Interviewer: The target is the ribonuclease P protein component from Acidimicrobiia.

Target sequence: MIWSIRERRAFEQLVRRGSRVRTTTLWCTYALDPAASPPRVAFSIGRAVGPAVVRNRVRRRLRAIVTQLELPPGWWLVGARPTVRKHTFDTLQGEVRSLMEQAR

Starting binder: ENSSTYEDPNYDVIINDDGEGMMLLLLVDKETEDIYLAVVEVIEGTTEATVTIFKFVKDGDDYVFEEDAAFTATVADAIKAVIAAIEQ

The predicted pose of the binder on its target:
Amino acid sequence: MIWSIRERRAFEQLVRRGSRVRTTTLWCTYALDPAASPPRVAFSIGRAVGPAVVRNRVRRRLRAIVTQLELPPGWWLVGARPTVRKHTFDTLQGEVRSLMEQAR
Amino acid sequence: ENSSTYEDPNYDVIINDDGEGMMLLLLVDKETEDIYLAVVEVIEGTTEATVTIFKFVKDGDDYVFEEDAAFTATVADAIKAVIAAIEQ
Repeated sequence: MIWSIRERRAFEQLVRRGSRVRTTTLWCTYALDPAASPPRVAFSIGRAVGPAVVRNRVRRRLRAIVTQLELPPGWWLVGARPTVRKHTFDTLQGEVRSLMEQAR
Repeated sequence: ENSSTYEDPNYDVIINDDGEGMMLLLLVDKETEDIYLAVVEVIEGTTEATVTIFKFVKDGDDYVFEEDAAFTATVADAIKAVIAAIEQ
């Protein structure tokens, strides 16, 4: 289970204090926090990825994957580079797993 | 700890530079409280960077960062000023 980030202060603290990890097609900034359970997540997917329908599909896939893999408690901003549109669900899941392993 | 601030007349600016070629800028408009995120990434093998600007907007019951192609000239100018100051 995950929650969306909804507060300006949360984004300010995430940018101020967050750590960065990345894969070939994804990046994230995150702050681990045992009190932030379930994890709070936001996505940043630019127009170079594709038109709105493509970006919404990528966002839905990423949301499903981070829910299934159970991100550690904390605050997470996940971004995607344009090449993400070409990935299968399984390839994208592998990328998210790699982000999680780096964030440990 | 990798964050700093920048003095801009129109925006509160928080900078997070990872030292590995990626920088996040969070800008909050002092009048409207609109939130912008600039993702700045150095192009490998060059001194140039890509800059992608997002605006934090409401999408149904949730908030998301959407790339805003029609942002005000002042936010673009603020981002340019921050980048120029960092590169000095």

Designer: All structures and outcomes here are computed predictions, and no affinity is measured.

Interviewer: What does the binder swap Thr32Val do?

Designer: Thr32 sits in a loop with no lasting target contact. Predicted binding is essentially unchanged, and valine stays clear of the target too. A swap is carried forward only if its mutant beats the baseline, the best design so far.

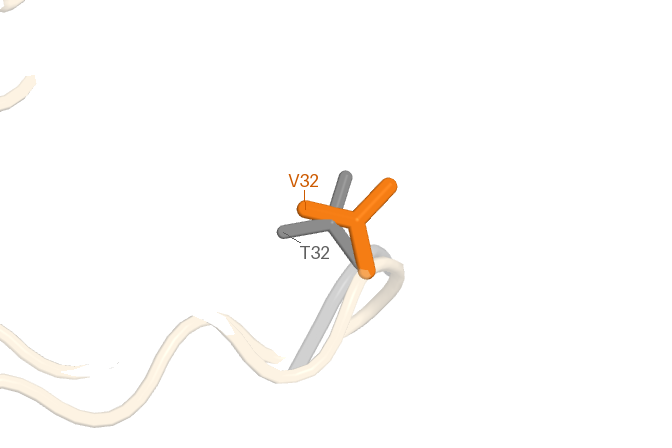
Thr32Val, with the old side chain gray and the new one orange; target residues would be blue, but none is near enough to draw. Each close-up shows one of several predicted models, with close polar atoms joined by dashes; the text counts only contacts that most of the models share.

Interviewer: And Ser3Leu, Glu41Asp and Phe56Trp together?

Designer: These strand residues meet the target's Arg16, Arg81 and Phe11, respectively. The mutant comes out about level in the prediction. Leu3 loses its contact, Asp41 keeps the salt bridge, and Trp56 reaches target Arg6 and Glu7 as well as Phe11. Gains and losses may cancel.

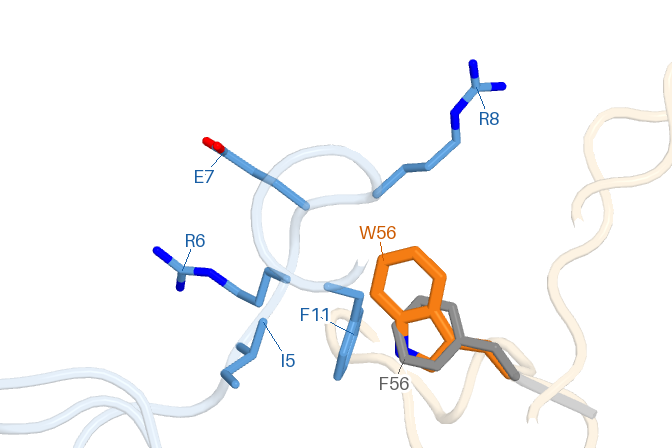
Phe56Trp beside target Arg6, Glu7 and Phe11.

Interviewer: What about Leu37Met?

Designer: Leu37, on strand 4, only grazes target Ser44 and Leu77. The modelled interaction stays much the same. Methionine settles against Leu77, apparently too small a gain to matter.

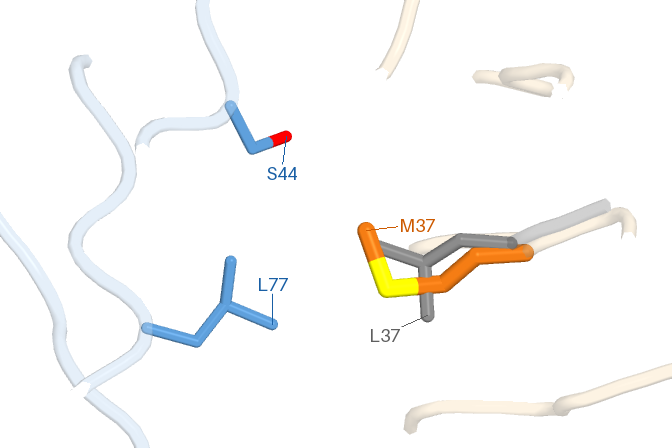
Leu37Met with target Ser44 and Leu77.

Interviewer: How does Ala69Asp fare?

Designer: Ala69, in the binder's helix, brushes target Arg47. Predicted binding hardly moves. Aspartate forms a salt bridge with that arginine, but the cost of taking both charges out of water may offset it.

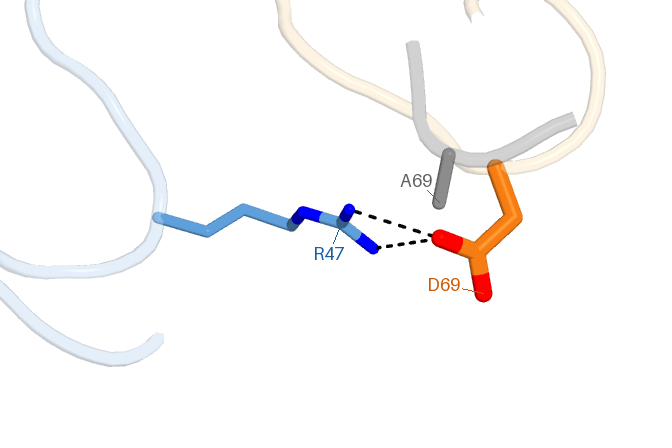
Ala69Asp beside target Arg47.

Interviewer: And Glu41Thr?

Designer: Glu41, on strand 4, makes a salt bridge with target Arg81. By the model, the mutant is about as likely to bind. Threonine has no regular contact, which suggests the bridge is dispensable.

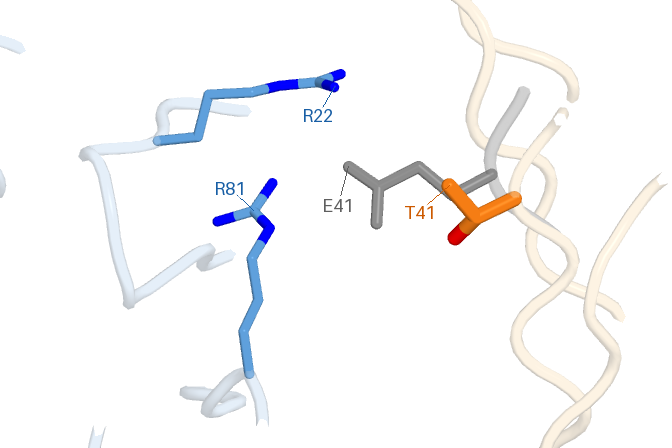
Glu41Thr with target Arg22 and Arg81.

Interviewer: What happens with Leu26Tyr?

Designer: Leu26, on strand 3, lies against Phe11, Glu12 and Val15 of a target helix. Predicted binding is about unchanged. Tyrosine keeps those contacts and hydrogen-bonds to the backbone of target Arg8, while binder Glu67 shifts partners. There seems to be room for a ring, but little reward.

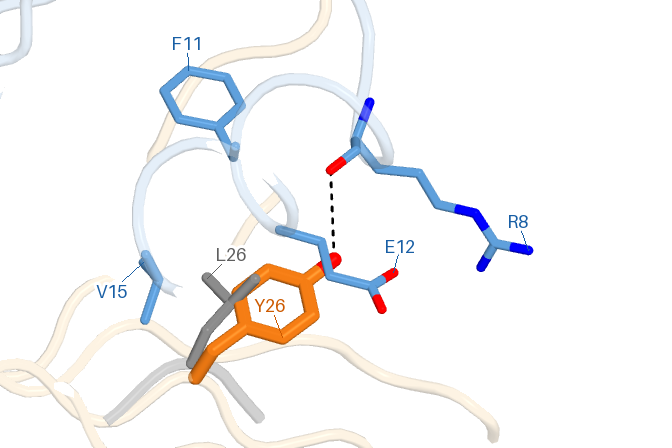
Leu26Tyr with target Arg8, Phe11, Glu12 and Val15.

Interviewer: What about Ser3Glu, Asp18Leu and Glu33Asp?

Designer: Ser3 touches target Arg16, the loop residue Asp18 forms salt bridges with target Arg20 and Arg22, and Glu33 pairs with target Arg8. The modelled interaction gets far weaker. Glu3 and Asp33 are out of contact, and Leu18 rests on Arg20 without either bridge. Binder Asn16 and Leu24 also let go of Arg20, though binder Glu20 picks it up. Lost charge pairing is a likely cause, but no single swap can be blamed.

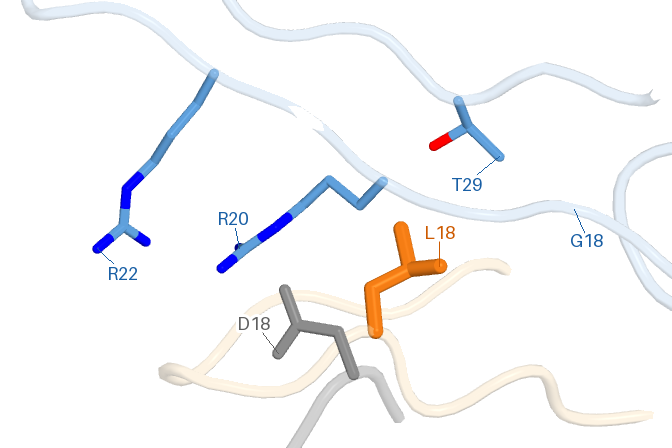
Asp18Leu near target Arg20 and Arg22.

Interviewer: And Glu67Lys?

Designer: Glu67, in a loop, lies against target Arg47 and shares hydrogen bonds with it through backbone groups. The swap is predicted to weaken binding. Lysine scarcely reaches Arg47, plausibly because like charges repel, and new salt bridges elsewhere do not make up for it.

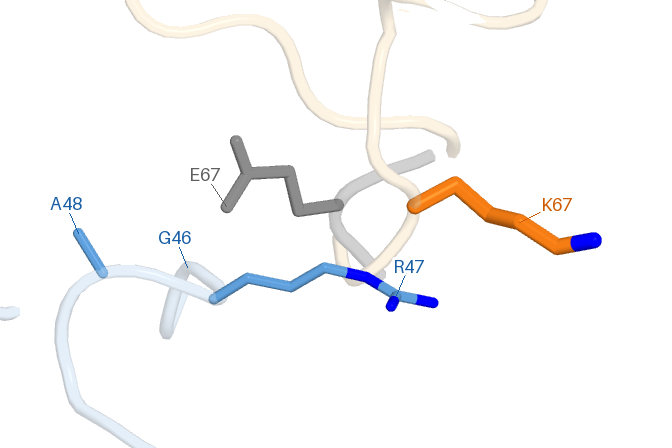
Glu67Lys with target Gly46, Arg47 and Ala48.

Interviewer: What does Asp34Arg do?

Designer: Asp34 is on strand 4 and has no stable target partner. Predicted binding holds roughly steady. Arginine finds no partner either, so a positive charge seems tolerable here.

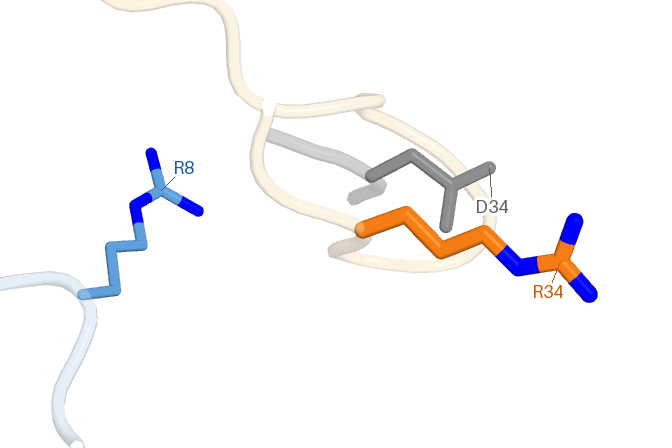
Asp34Arg with target Arg8.

Interviewer: How about Ile14Val, Asn16Arg and Phe54Tyr?

Designer: On strand 2, Ile14 touches target Glu12, Val15 and Arg16, and Asn16 hydrogen-bonds to target Val15 and Arg20. Phe54, on strand 5, covers target Ser44, Ile45 and Gly46. This mutant comes out behind in the prediction. Val14 loses Glu12 and Tyr54 loses Ile45. The new arginine bonds to the target backbone but gives up Arg20, while binder Asp18 and Leu24 also lose contacts. Disruption around Arg20 may be responsible, though the swaps are not separated.

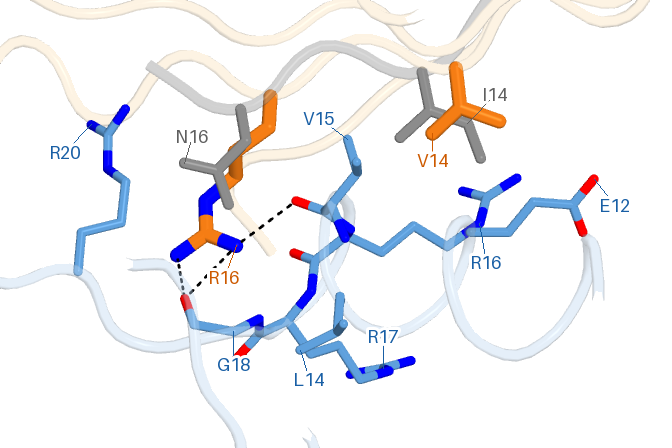
Asn16Arg and Ile14Val with target Glu12, Val15, Arg16 and Arg20.

Interviewer: And Phe56Leu?

Designer: Phe56, on strand 5, rests against target Phe11. Predicted binding is improved, and this mutant becomes the baseline. Leucine keeps the contact, and binder Tyr63 now reaches Phe11 too. The smaller side chain may give that tyrosine room, which would fit the lack of gain in the mutant carrying bulky tryptophan.

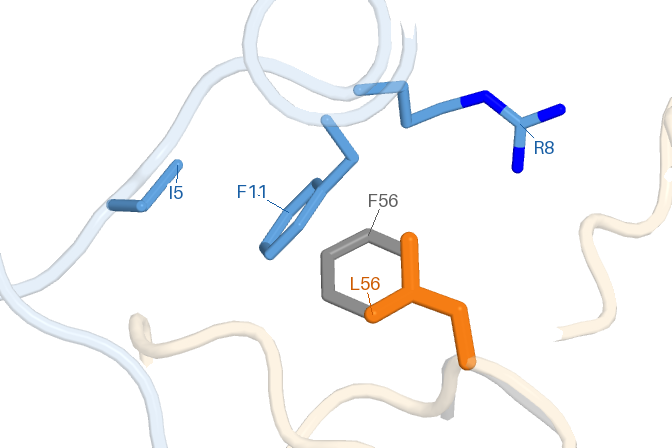
Phe56Leu with target Ile5, Arg8 and Phe11.

Interviewer: What does Leu26Tyr do on this baseline?

Designer: Leu26 still touches target Phe11, Glu12 and Val15. Again the prediction is about level. Tyrosine covers the same residues, so either side chain appears adequate, and leucine stays.

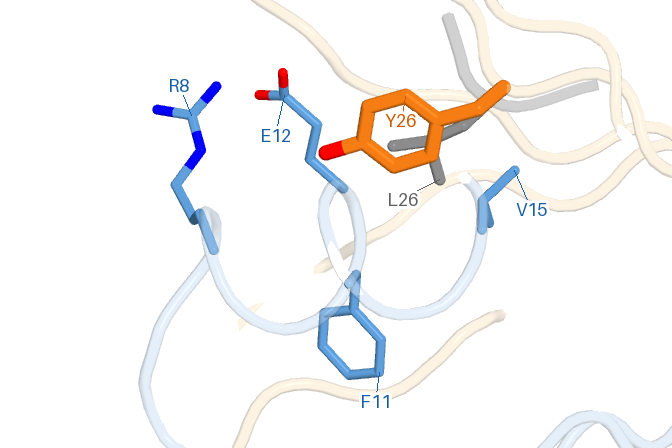
Leu26Tyr beside target Arg8, Phe11, Glu12 and Val15.

Interviewer: And Leu26Ile, Tyr63Ala and Phe65Met?

Designer: Leu26 has those same helix contacts. On strand 6, Tyr63 lies against target Arg6, Arg8 and Phe11, while Phe65 touches target Phe11, Ser44 and Leu77 and pairs with the backbone of Phe43. Predicted binding is greatly reduced. Ile26 keeps only Val15, Met65 only Phe11, and Ala63 has just a backbone hydrogen bond to Arg6. Thinner packing around Phe11 probably explains it, although each swap's share is unknown.

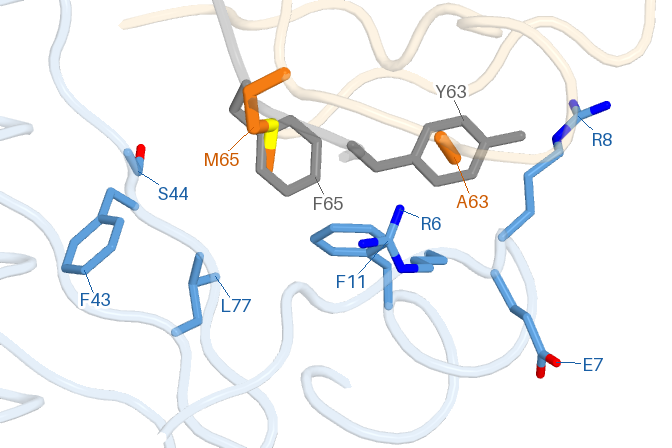
Tyr63Ala and Phe65Met with target Arg6, Arg8, Phe11, Ser44 and Leu77.

Interviewer: What about Glu1Gln, Asp18Lys and Glu66Gln?

Designer: Glu1 skims target Arg16 and Arg17, Asp18 bridges to target Arg20 and Arg22, and Glu66 has no settled contact. The mutant is less likely to bind, by the model. The glutamines make little or no contact. Lys18 touches target Gly18, Ser19 and Arg20 but cannot form the salt bridges. Both mutants lacking Asp18 fall behind, which points to a need for acid there, though neither isolates it.

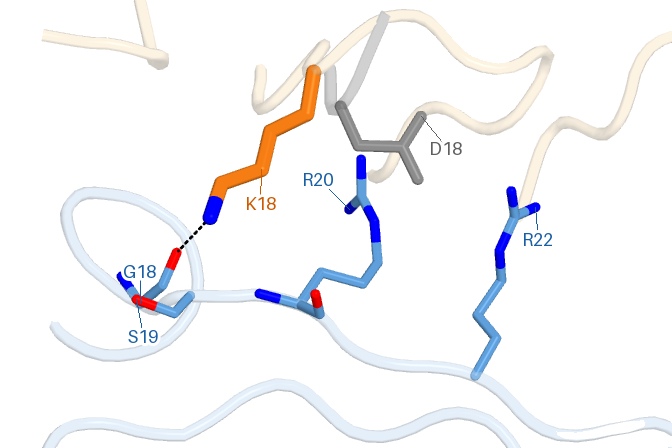
Asp18Lys with target Gly18, Ser19, Arg20 and Arg22.

Interviewer: How does Lys80Glu fare?

Designer: Lys80 is in the helix, away from the target. Predicted binding is effectively unchanged. Glutamate makes no contact either, so a distant extra acid seems to offer little.

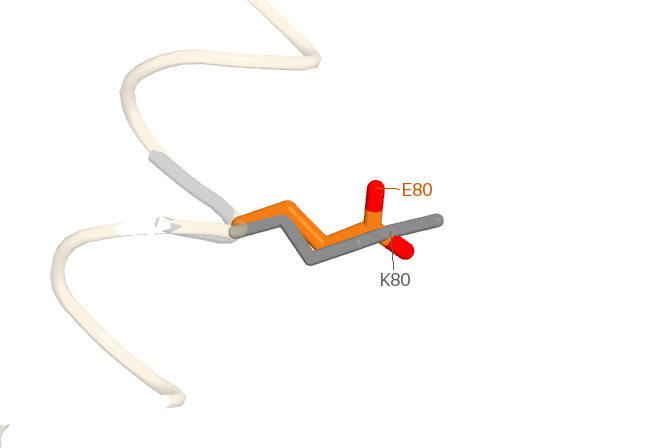
Lys80Glu, with no target residue close enough to draw.

Interviewer: And Ile15Val?

Designer: Ile15 sits between interface residues on strand 2 without engaging the target itself. The modelled interaction is much as before. Valine is also out of contact, presumably because neighbouring side chains on a strand point in opposite directions.

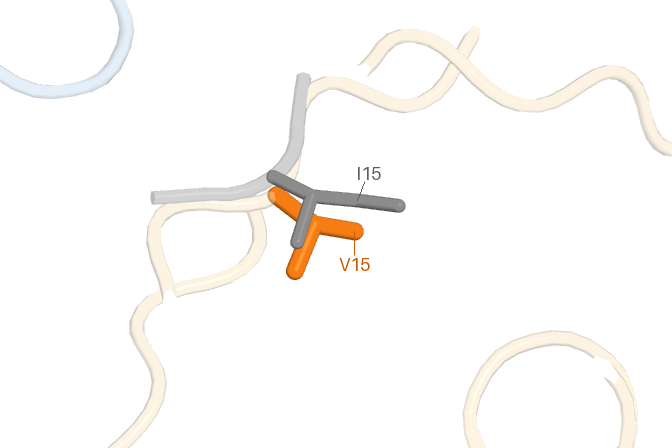
Ile15Val, with no target residue within drawing range.

Interviewer: What happens with Phe54His, Phe65Met and Val82Ala?

Designer: Phe54 covers target Ser44, Ile45 and Gly46, Phe65 touches target Phe11, Ser44 and Leu77, and Val82, in the helix, has no target partner. The mutant comes out ahead in the prediction and becomes the baseline. His54 touches only Ser44 but now hydrogen-bonds to it, Met65 lies against Ser44 and Leu77, and Ala82 stays out of contact. Binder Leu37 and Leu24 gain packing with target Leu77 and Val15, respectively.

A polar partner for serine and a flexible neighbour may fit better, but credit cannot be assigned. Phe65Met also appears in a mutant that falls far behind, so that loss more likely involves Tyr63Ala or Leu26Ile.

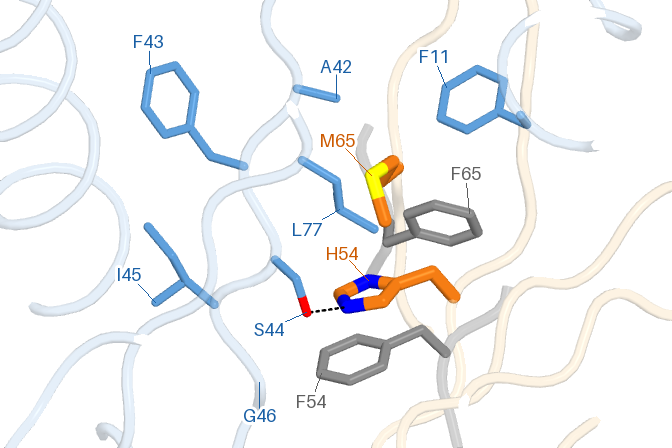
Phe65Met and Phe54His with target Phe11, Ser44, Ile45, Gly46 and Leu77.

Interviewer: Which design is best overall?

Designer: The one carrying Phe54His, Phe56Leu, Phe65Met and Val82Ala. Its predicted binding is greatly improved over the start, and its interface is modelled with confidence.

Its sequence: ENSSTYEDPNYDVIINDDGEGMMLLLLVDKETEDIYLAVVEVIEGTTEATVTIHKLVKDGDDYVMEEDAAFTATVADAIKAAIAAIEQ

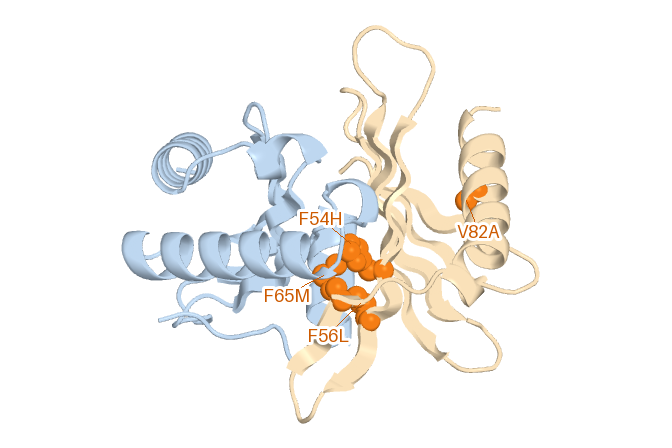
The whole complex, with the target pale blue, the binder pale orange and side chains that differ from the start as orange spheres.

Interviewer: So what does this target want from a binder?

Designer: The predictions favor a sheet with hydrophobic packing, edged by acids that meet the target's arginines. Target Phe11 is best served by leucine at binder position 56, Tyr63, and leucine or tyrosine at 26. Binder Ile14 covers target Val15, and binder Met22, Leu24 and Val39 cover target Trp27, though that trio is never varied. Near target Ser44 and Leu77, the favored combination includes binder His54 and Met65.

The predictions also favor keeping binder Asn16 and Asp18 by target Arg20 and Arg22, and binder Glu33 by target Arg8, on evidence from combined swaps. They disfavor lysine at binder position 67, removing those acids, and stripping the packing around Phe11. Salt bridges from binder positions 41 and 69, like single swaps away from the interface, make little predicted difference.